Scientist: The target is the cell division protein ZapA from Thermithiobacillus: MVDDRPSRAPGTEIIDIQLLGKAYRIACPPSEAAVLVEAAAYLDQQLHEARSAGKVAGTDRLTLMVALNLAAEVVQLRAQAAAQQADLDELVERLQGMVDSVLHWG

The starting binder is a nanobody, numbered sequentially along its chain: QVQLVESGGGLVQAGGSLRLSCAASGFTFSIIVMAWYRQAPGKEREWVAAIIERTGQTKYADSVKGRFTISRDNAKNTVYLQMNSLKPEDTAVYYCYVLSRTPYWGQGTQVTVSA

Structure prediction before any mutation:
């Protein structure tokens, strides 16, 4: 049977977001809906803050500036996550070595 | 020092009501989203409701639509969750959540709904 319920179909949810006063409807998996609502609110705040700062004229340039700033933040956060994972891997390796030393020598 | 202070949890019979509140303080950057999440024993934390600070728009998980209402007091940075027609499956620890530059979580308040 084909499910004819639009916003509650398995694998798809429709969310409403606003960016610079315009409404958009976005289809997404239900598991992503909360994150996308929050991401849209965050983006909208960034757009409004950038416009209020008066640094760029025009919506196209404003959007590109905010997108670039967010992309840079993503690159930085990915580097930080990789560094934290490497630190954790090193710690686990040291702890495993200490356990092995006690078990094998002891 | 950011603080989130939840209150209003407790024990209630099915069909009853509770109102949760969360007072947010100490934020230096704008609050973007205020929300409630919940976690039942042995389950993952799940989103319940959110309100977007700049627009006032509210969003709800399907399981609570029509029964729960999220609202806020902008002057006090306080978010509320009015929970009506409570069911035993609403039993959980309810967490206040605030997104500013980063996410912040409260310590949680227990809601128990007896059959």
């Amino acid at each position: 049977m084909v499910d004819d319920r639009p916003s509650r179909a398995p694998g798809t949810e429709i969310i409403d977001i606003q960016l610079l006063g315009k409404a958009y409807r976005i289809a997404c998996p239900p598991s992503e809906a909360a994150v996308l609502v929050e991401a849209a609110a965050y983006l909208d705040q960034q757009l409004h803050e950038a416009r209020s700062a008066g640094k760029v004229a025009g919506t196209d340039r404003l959007t590109l500036m905010v997108a670039l700033n967010l992309a840079a933040e993503v690159v930085q956060l990915r580097a930080q996550a990789a560094a934290q994972q490497a630190d954790l891997d090193e710690l686990v390796e040291r702890l495993q070595g200490m356990v092995d030393s006690v078990l094998h020598w002891g | 020092q950011v603080q989130l202070v939840e209150s209003g949890g407790g024990l209630v019979q099915a069909g009853g009501s509770l109102r949760l509140s969360c007072a947010a303080s100490g934020f230096t950057f704008s609050i973007i989203v205020m929300a409630w999440y919940r976690q039942a024993p042995g389950k993952e934390r799940e989103w319940v409701a959110a309100i977007i600070e700049r627009t006032g728009q509210t969003k709800y998980a399907d399981s609570v639509k029509g029964r729960f209402t999220i609202s806020r007091d902008n002057a006090k940075n306080t978010v509320y969750l009015q929970m009506n027609s409570l069911k035993p499956e609403d039993t959980a620890v309810y967490y206040c959540y605030v997104l500013s530059r980063t996410p912040y979580w409260g310590q949680g308040t227990q809601v128990t709904v007896s059959a």

Where does it sit?

Colleague: Against a helical stretch of ZapA from A33 to E49 and a strand from E13 to L19. The binder's I32 and I52 rest on the target's A41, its Y37 and Y97 hydrogen-bond to E38, and its R54 forms a salt bridge with D44. All structures and binding changes here are computed, with nothing measured in a lab.

Scientist: With that design as the incumbent, what comes of the binder swaps F29→G + S30→P + Q57→R + L99→V?

Colleague: They are predicted to diminish binding sharply. In CDR1, F29 has no lasting contact and S30 grazes the target's Q45. Q57 in CDR2 and L99 in CDR3 touch only lightly, so the old contacts don't explain the loss, and the variant has no reliable pose to inspect.

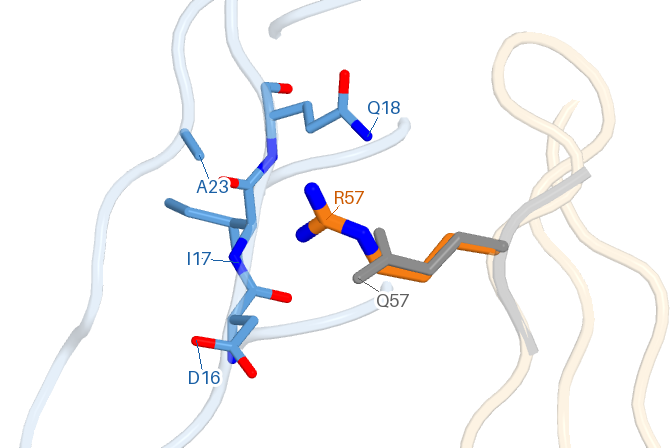
Q57→R overlaid on the earlier pose near target D16 and Q18, with the old side chain gray, the new orange and the target blue. These views use one predicted model apiece and draw its polar contacts as dashes; the text goes by what most predictions agree on, which may be fewer bonds.

Scientist: How about R54→D + T55→Y + K59→I + S100→I?

Colleague: That scores far below the incumbent, with uncertain placement. In CDR2, R54 pairs with the target's D44, and K59 hydrogen-bonds to the backbone of its D16. Aspartate could repel D44, and isoleucine has no polar tip, though neither swap is tested alone.

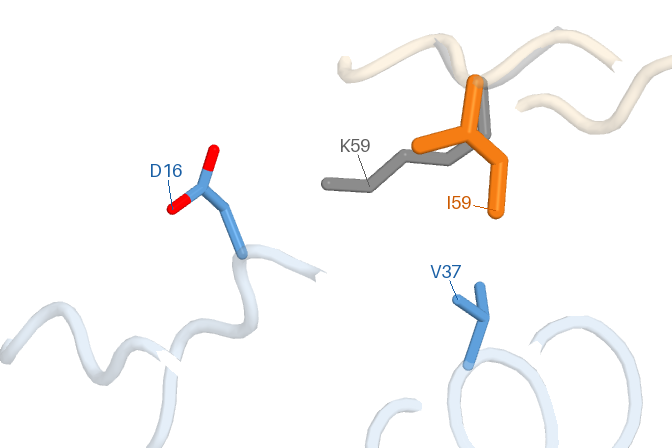
K59→I overlaid on the earlier pose beside target D16 and V37.

Scientist: And S30→T + I32→M?

Colleague: Expect much lower affinity. I32 in CDR1 nestles against the target's A41, Y42 and Q45. Flexible methionine may fill that spot less snugly, but no dependable pose shows it.

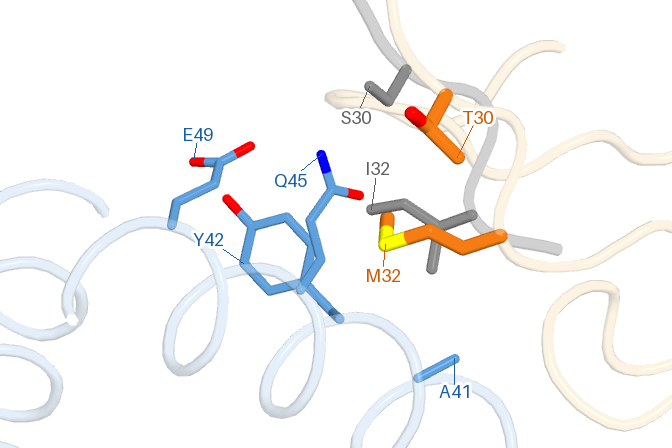
I32→M and S30→T with target A41, Y42 and Q45.

Scientist: What does S30→T + V33→G do?

Colleague: It also falls far below the incumbent, without a settled pose. V33 in CDR1 leans on the target's E38. Glycine removes that side chain and may loosen the loop, although S30→T is common to both this trial and the previous one.

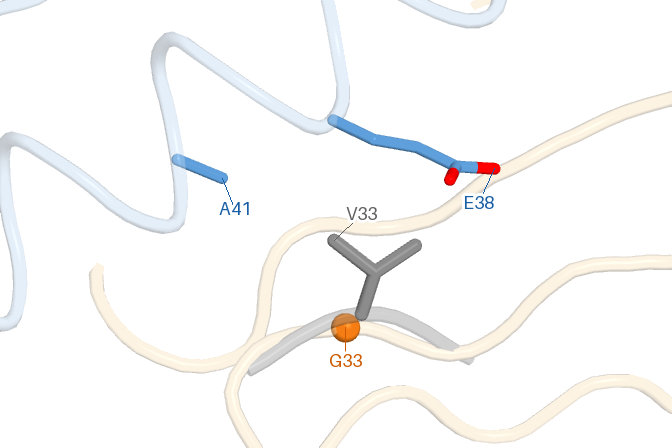
V33→G overlaid on the earlier pose near target E38 and A41.

Scientist: Take I32→L + V33→L + T55→Y + Y97→R.

Colleague: A large drop in affinity is expected. Y97 in CDR3 both hydrogen-bonds to the target's E38 and lies against it. Arginine suits the charge but lacks the ring. With the position unresolved, any of the swaps could be responsible.

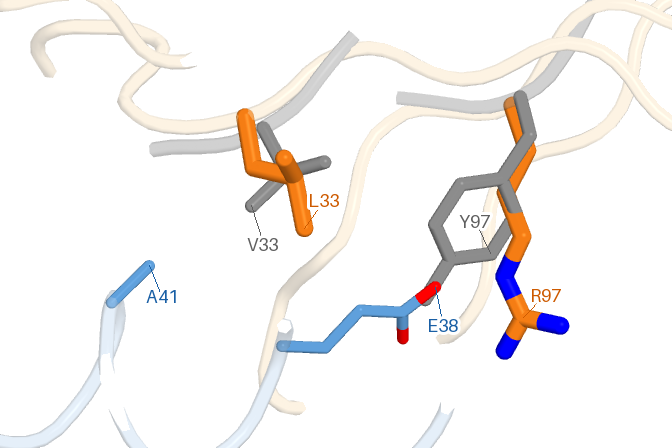
Y97→R and V33→L overlaid on the earlier pose near target E38 and A41.

Scientist: What about T28→D + I32→L + V33→L + P103→S?

Colleague: Predicted binding again diminishes greatly, and the pose is unclear. The binder's T28 and P103 make no persistent contact, so suspicion falls on the leucines against the target helix, though indirect effects on loop shape are possible.

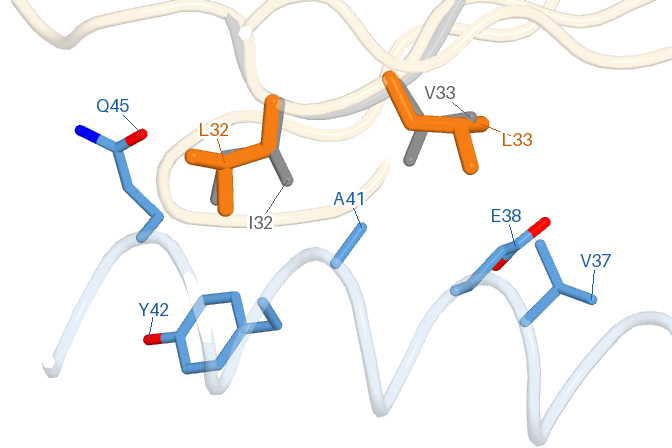
I32→L and V33→L overlaid on the earlier pose near target E38, A41 and Y42.

Scientist: And I32→L + V33→I + I52→T + K59→Y?

Colleague: It scores below the incumbent. All four positions touch the target, and threonine would offer A41 less nonpolar surface than I52 in CDR2 does. The new contacts are too uncertain to read.

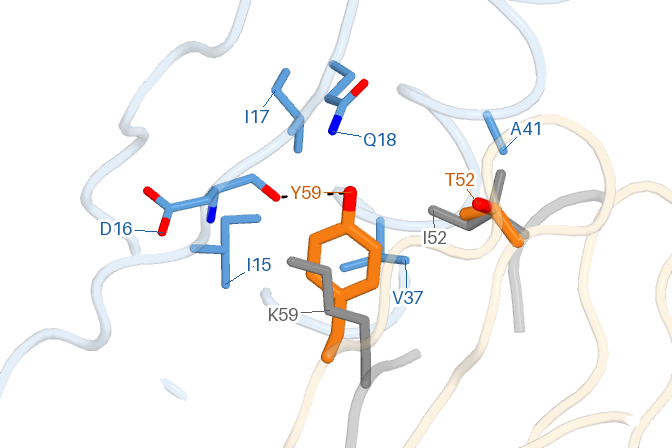
K59→Y and I52→T with target D16, V37 and A41.

Scientist: How does I32→L + T55→S + Q57→N + L99→F fare?

Colleague: It is expected to reduce affinity, and yields no trustworthy pose. Only I32 is firmly engaged beforehand. Leucine is the same size but branches farther out, which may suit the helix around A41 less well.

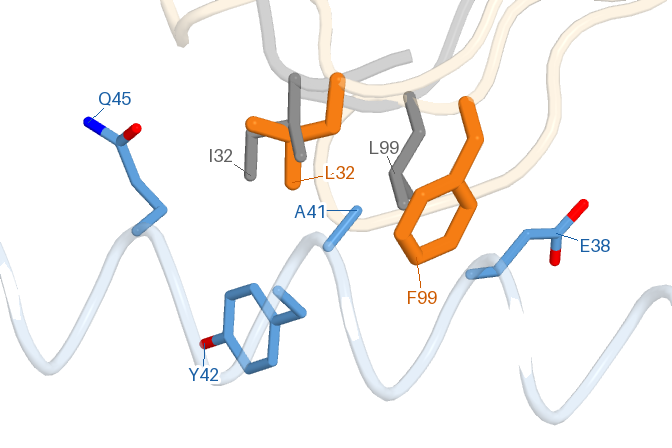
I32→L and L99→F with target E38, A41 and Y42.

Scientist: What happens with K59→T + S100→Y?

Colleague: The pair lands far below the incumbent. Threonine may be too short to keep K59's bond to the target strand, or tyrosine may crowd the target's Y42, which S100 in CDR3 just brushes. No firm pose decides between them.

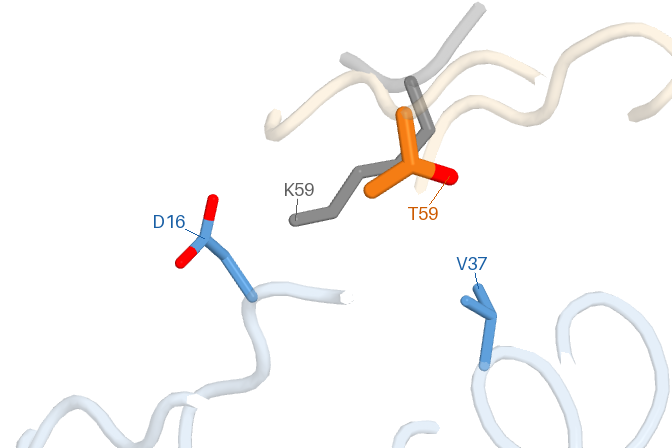
K59→T beside target D16 and V37.

Scientist: Consider S30→R + I32→F + Y97→N + R101→S.

Colleague: Binding is predicted to diminish steeply, with no clear placement. Phenylalanine may be too bulky for I32's spot, while asparagine gives up Y97's ring against the target's E38.

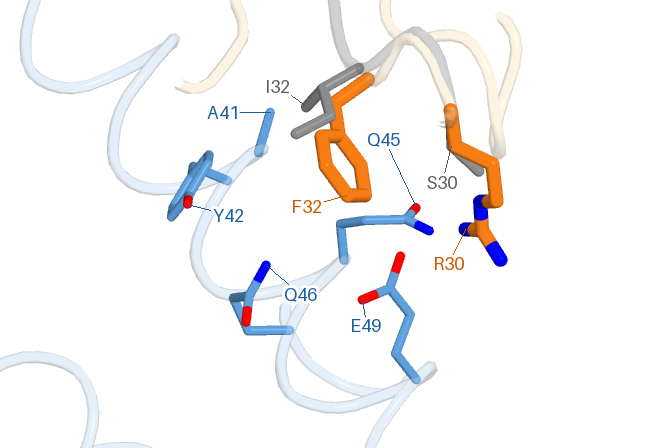
I32→F and S30→R overlaid on the earlier pose near target Y42, Q45 and E49.

Scientist: And I52→L + K59→R?

Colleague: Expected affinity falls a long way, and the pose is in doubt. Both swaps preserve chemical class, so shape may matter where I52 meets the target's A41 or K59 lies over its V37. None of these variants displaces the starting design.

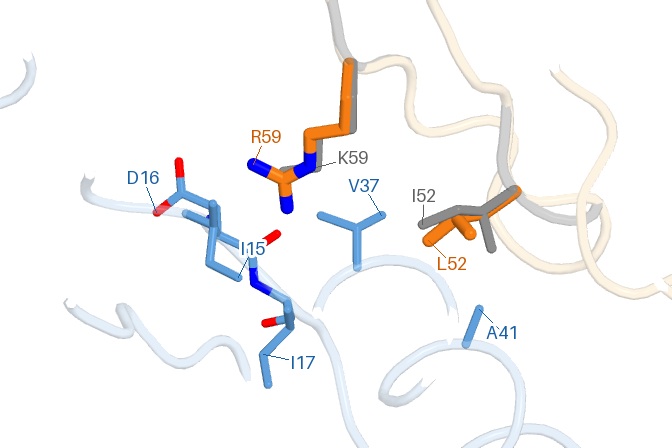
K59→R and I52→L overlaid on the earlier pose near target D16, V37 and A41.

Scientist: What about V33→L + T55→Y + K59→N + L99→R?

Colleague: That is predicted to boost binding, and becomes the incumbent. T55 only skims the target's Q18 and D44, whereas Y55 lies against Q18, G21 and D44 and hydrogen-bonds to D44, H48 and the G21 backbone, linking strand and helix. L33 reaches V37 as well as E38. N59 keeps the bond to D16's backbone and adds packing on I15 and D16. R99 turns a faint touch on acidic E38 into a salt bridge, although the binder's Y37 loses its bond there.

No swap can take sole credit. L33 and Y55 both appear in earlier losing variants, so their company evidently matters.

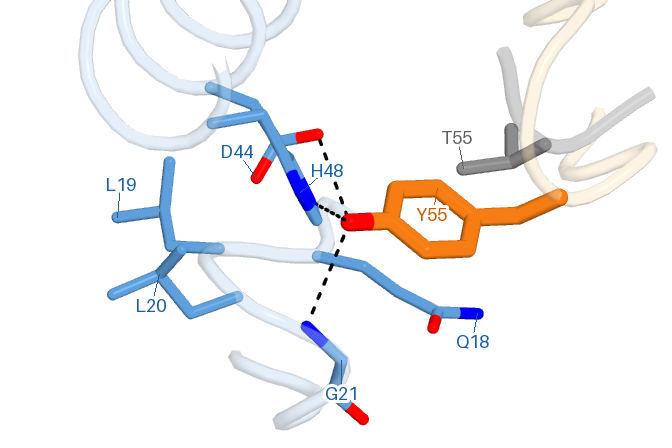
T55→Y with target Q18, G21, D44 and H48.

Scientist: On that incumbent, what does F29→G + S30→P do?

Colleague: It is expected to enhance affinity, and both swaps carry forward. P30 rests on the target's Q45, where serine has no stable contact, and L33 now reaches A41 too. Position 29 stays out of contact. Flexible glycine beside rigid proline may reshape CDR1 to fit the helix. The first trial includes this same pair, so the loss there probably reflects the accompanying swaps or the different background.

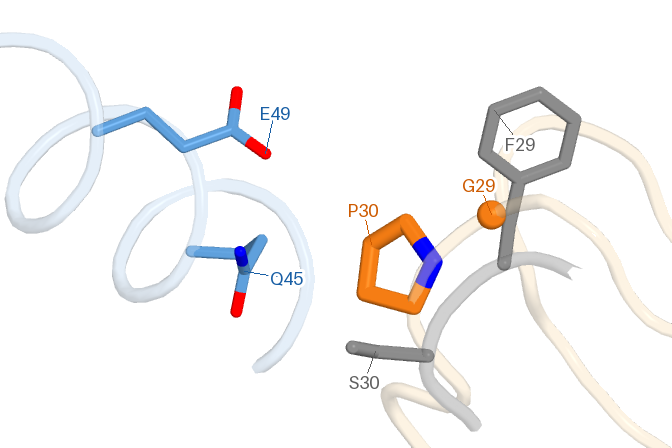
S30→P and F29→G with target Q45 and E49.

Scientist: And R54→N + N59→H?

Colleague: It scores below the incumbent, which stays. N54 hydrogen-bonds to the target's D44 but gives up arginine's salt bridge and its reach to Q45 and H48. H59 keeps the D16 backbone bond yet loses I15. A new salt bridge from the binder's K65 to the target's E13 apparently doesn't compensate.

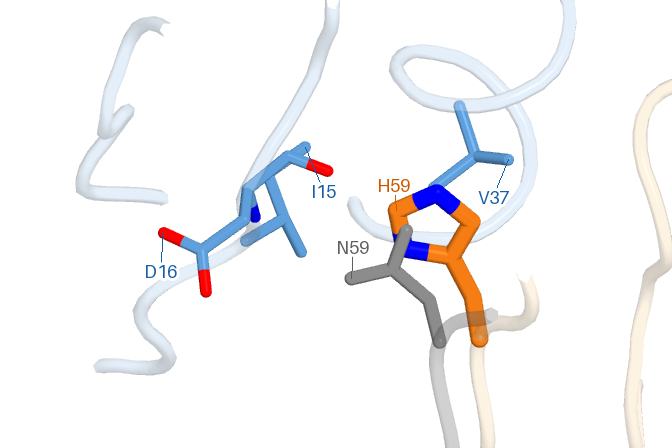
N59→H with target I15, D16 and V37.

Scientist: How about Y55→F + N59→E?

Colleague: A large loss of binding is predicted, so the incumbent stands. Phenylalanine lacks the hydroxyl that probably makes Y55's hydrogen bonds, and glutamate brings negative charge near the target's D16. Either could hurt, and there is no convincing pose to check.

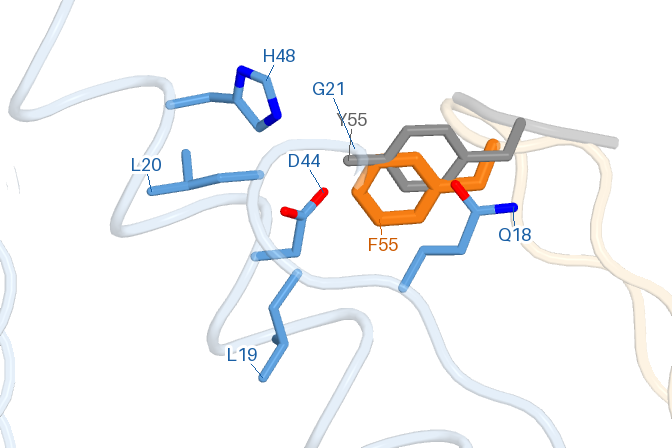
Y55→F overlaid on the earlier pose near target G21, D44 and H48.

Scientist: And P30→A + Y55→I + Q57→N + R99→K?

Colleague: Those swaps are expected to reduce affinity. A30 loses the target's Q45, and I55 retains only Q18, with none of tyrosine's hydrogen bonds. N57 trades packing along D16, I17 and Q18 for a bond to D16's backbone. K99 preserves the E38 salt bridge, so the loss probably lies elsewhere.

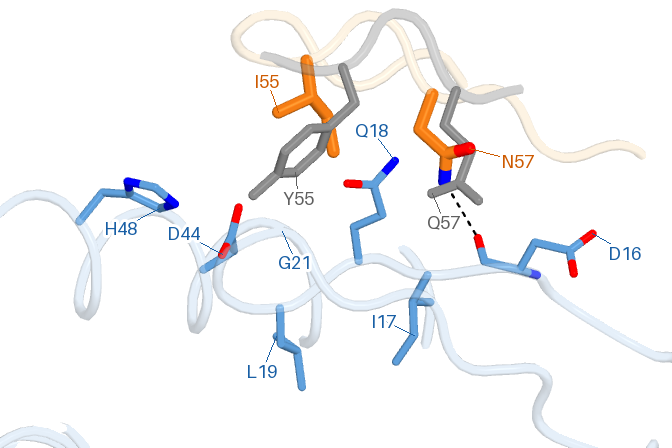
Y55→I and Q57→N with target D16, Q18, D44 and H48.

Scientist: Which design comes out best overall?

Colleague: The one carrying F29→G + S30→P + V33→L + T55→Y + K59→N + L99→R. It scores far above the start, though its predicted interface is only moderately certain. Its sequence is: QVQLVESGGGLVQAGGSLRLSCAASGFTGPIILMAWYRQAPGKEREWVAAIIERYGQTNYADSVKGRFTISRDNAKNTVYLQMNSLKPEDTAVYYCYVRSRTPYWGQGTQVTVSA

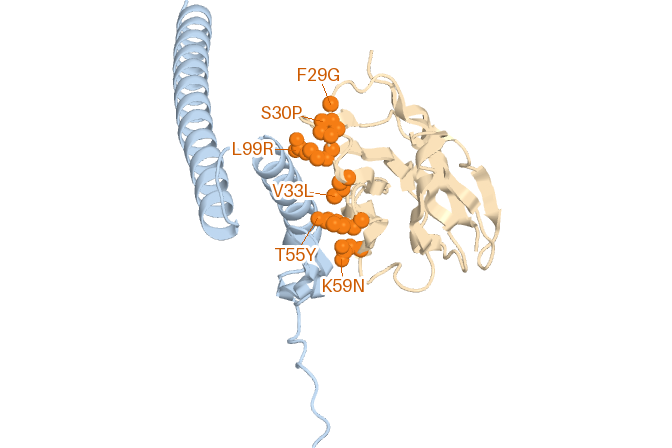
The final complex, with the target pale blue, the binder pale orange and the changed side chains as orange spheres.

Scientist: So what does this target want?

Colleague: The predictions favor nonpolar side chains along its helix from V37 to Q45: the binder's I32, L33 and I52, plus P30 with G29 beside it. They favor positive charges facing its acids, R54 at D44 and R99 at E38, with Y97 also holding E38. At its strand, they favor Y55 bridging to the helix, Q57 lying alongside and neutral N59 bonding to the backbone.

They argue against replacing I32 or I52, even with leucine, removing the side chain at 33, stripping the hydroxyl from Y55, or putting acids at 54 or 59. Every trial combines swaps, so these preferences are inferred and may depend on the neighboring residues.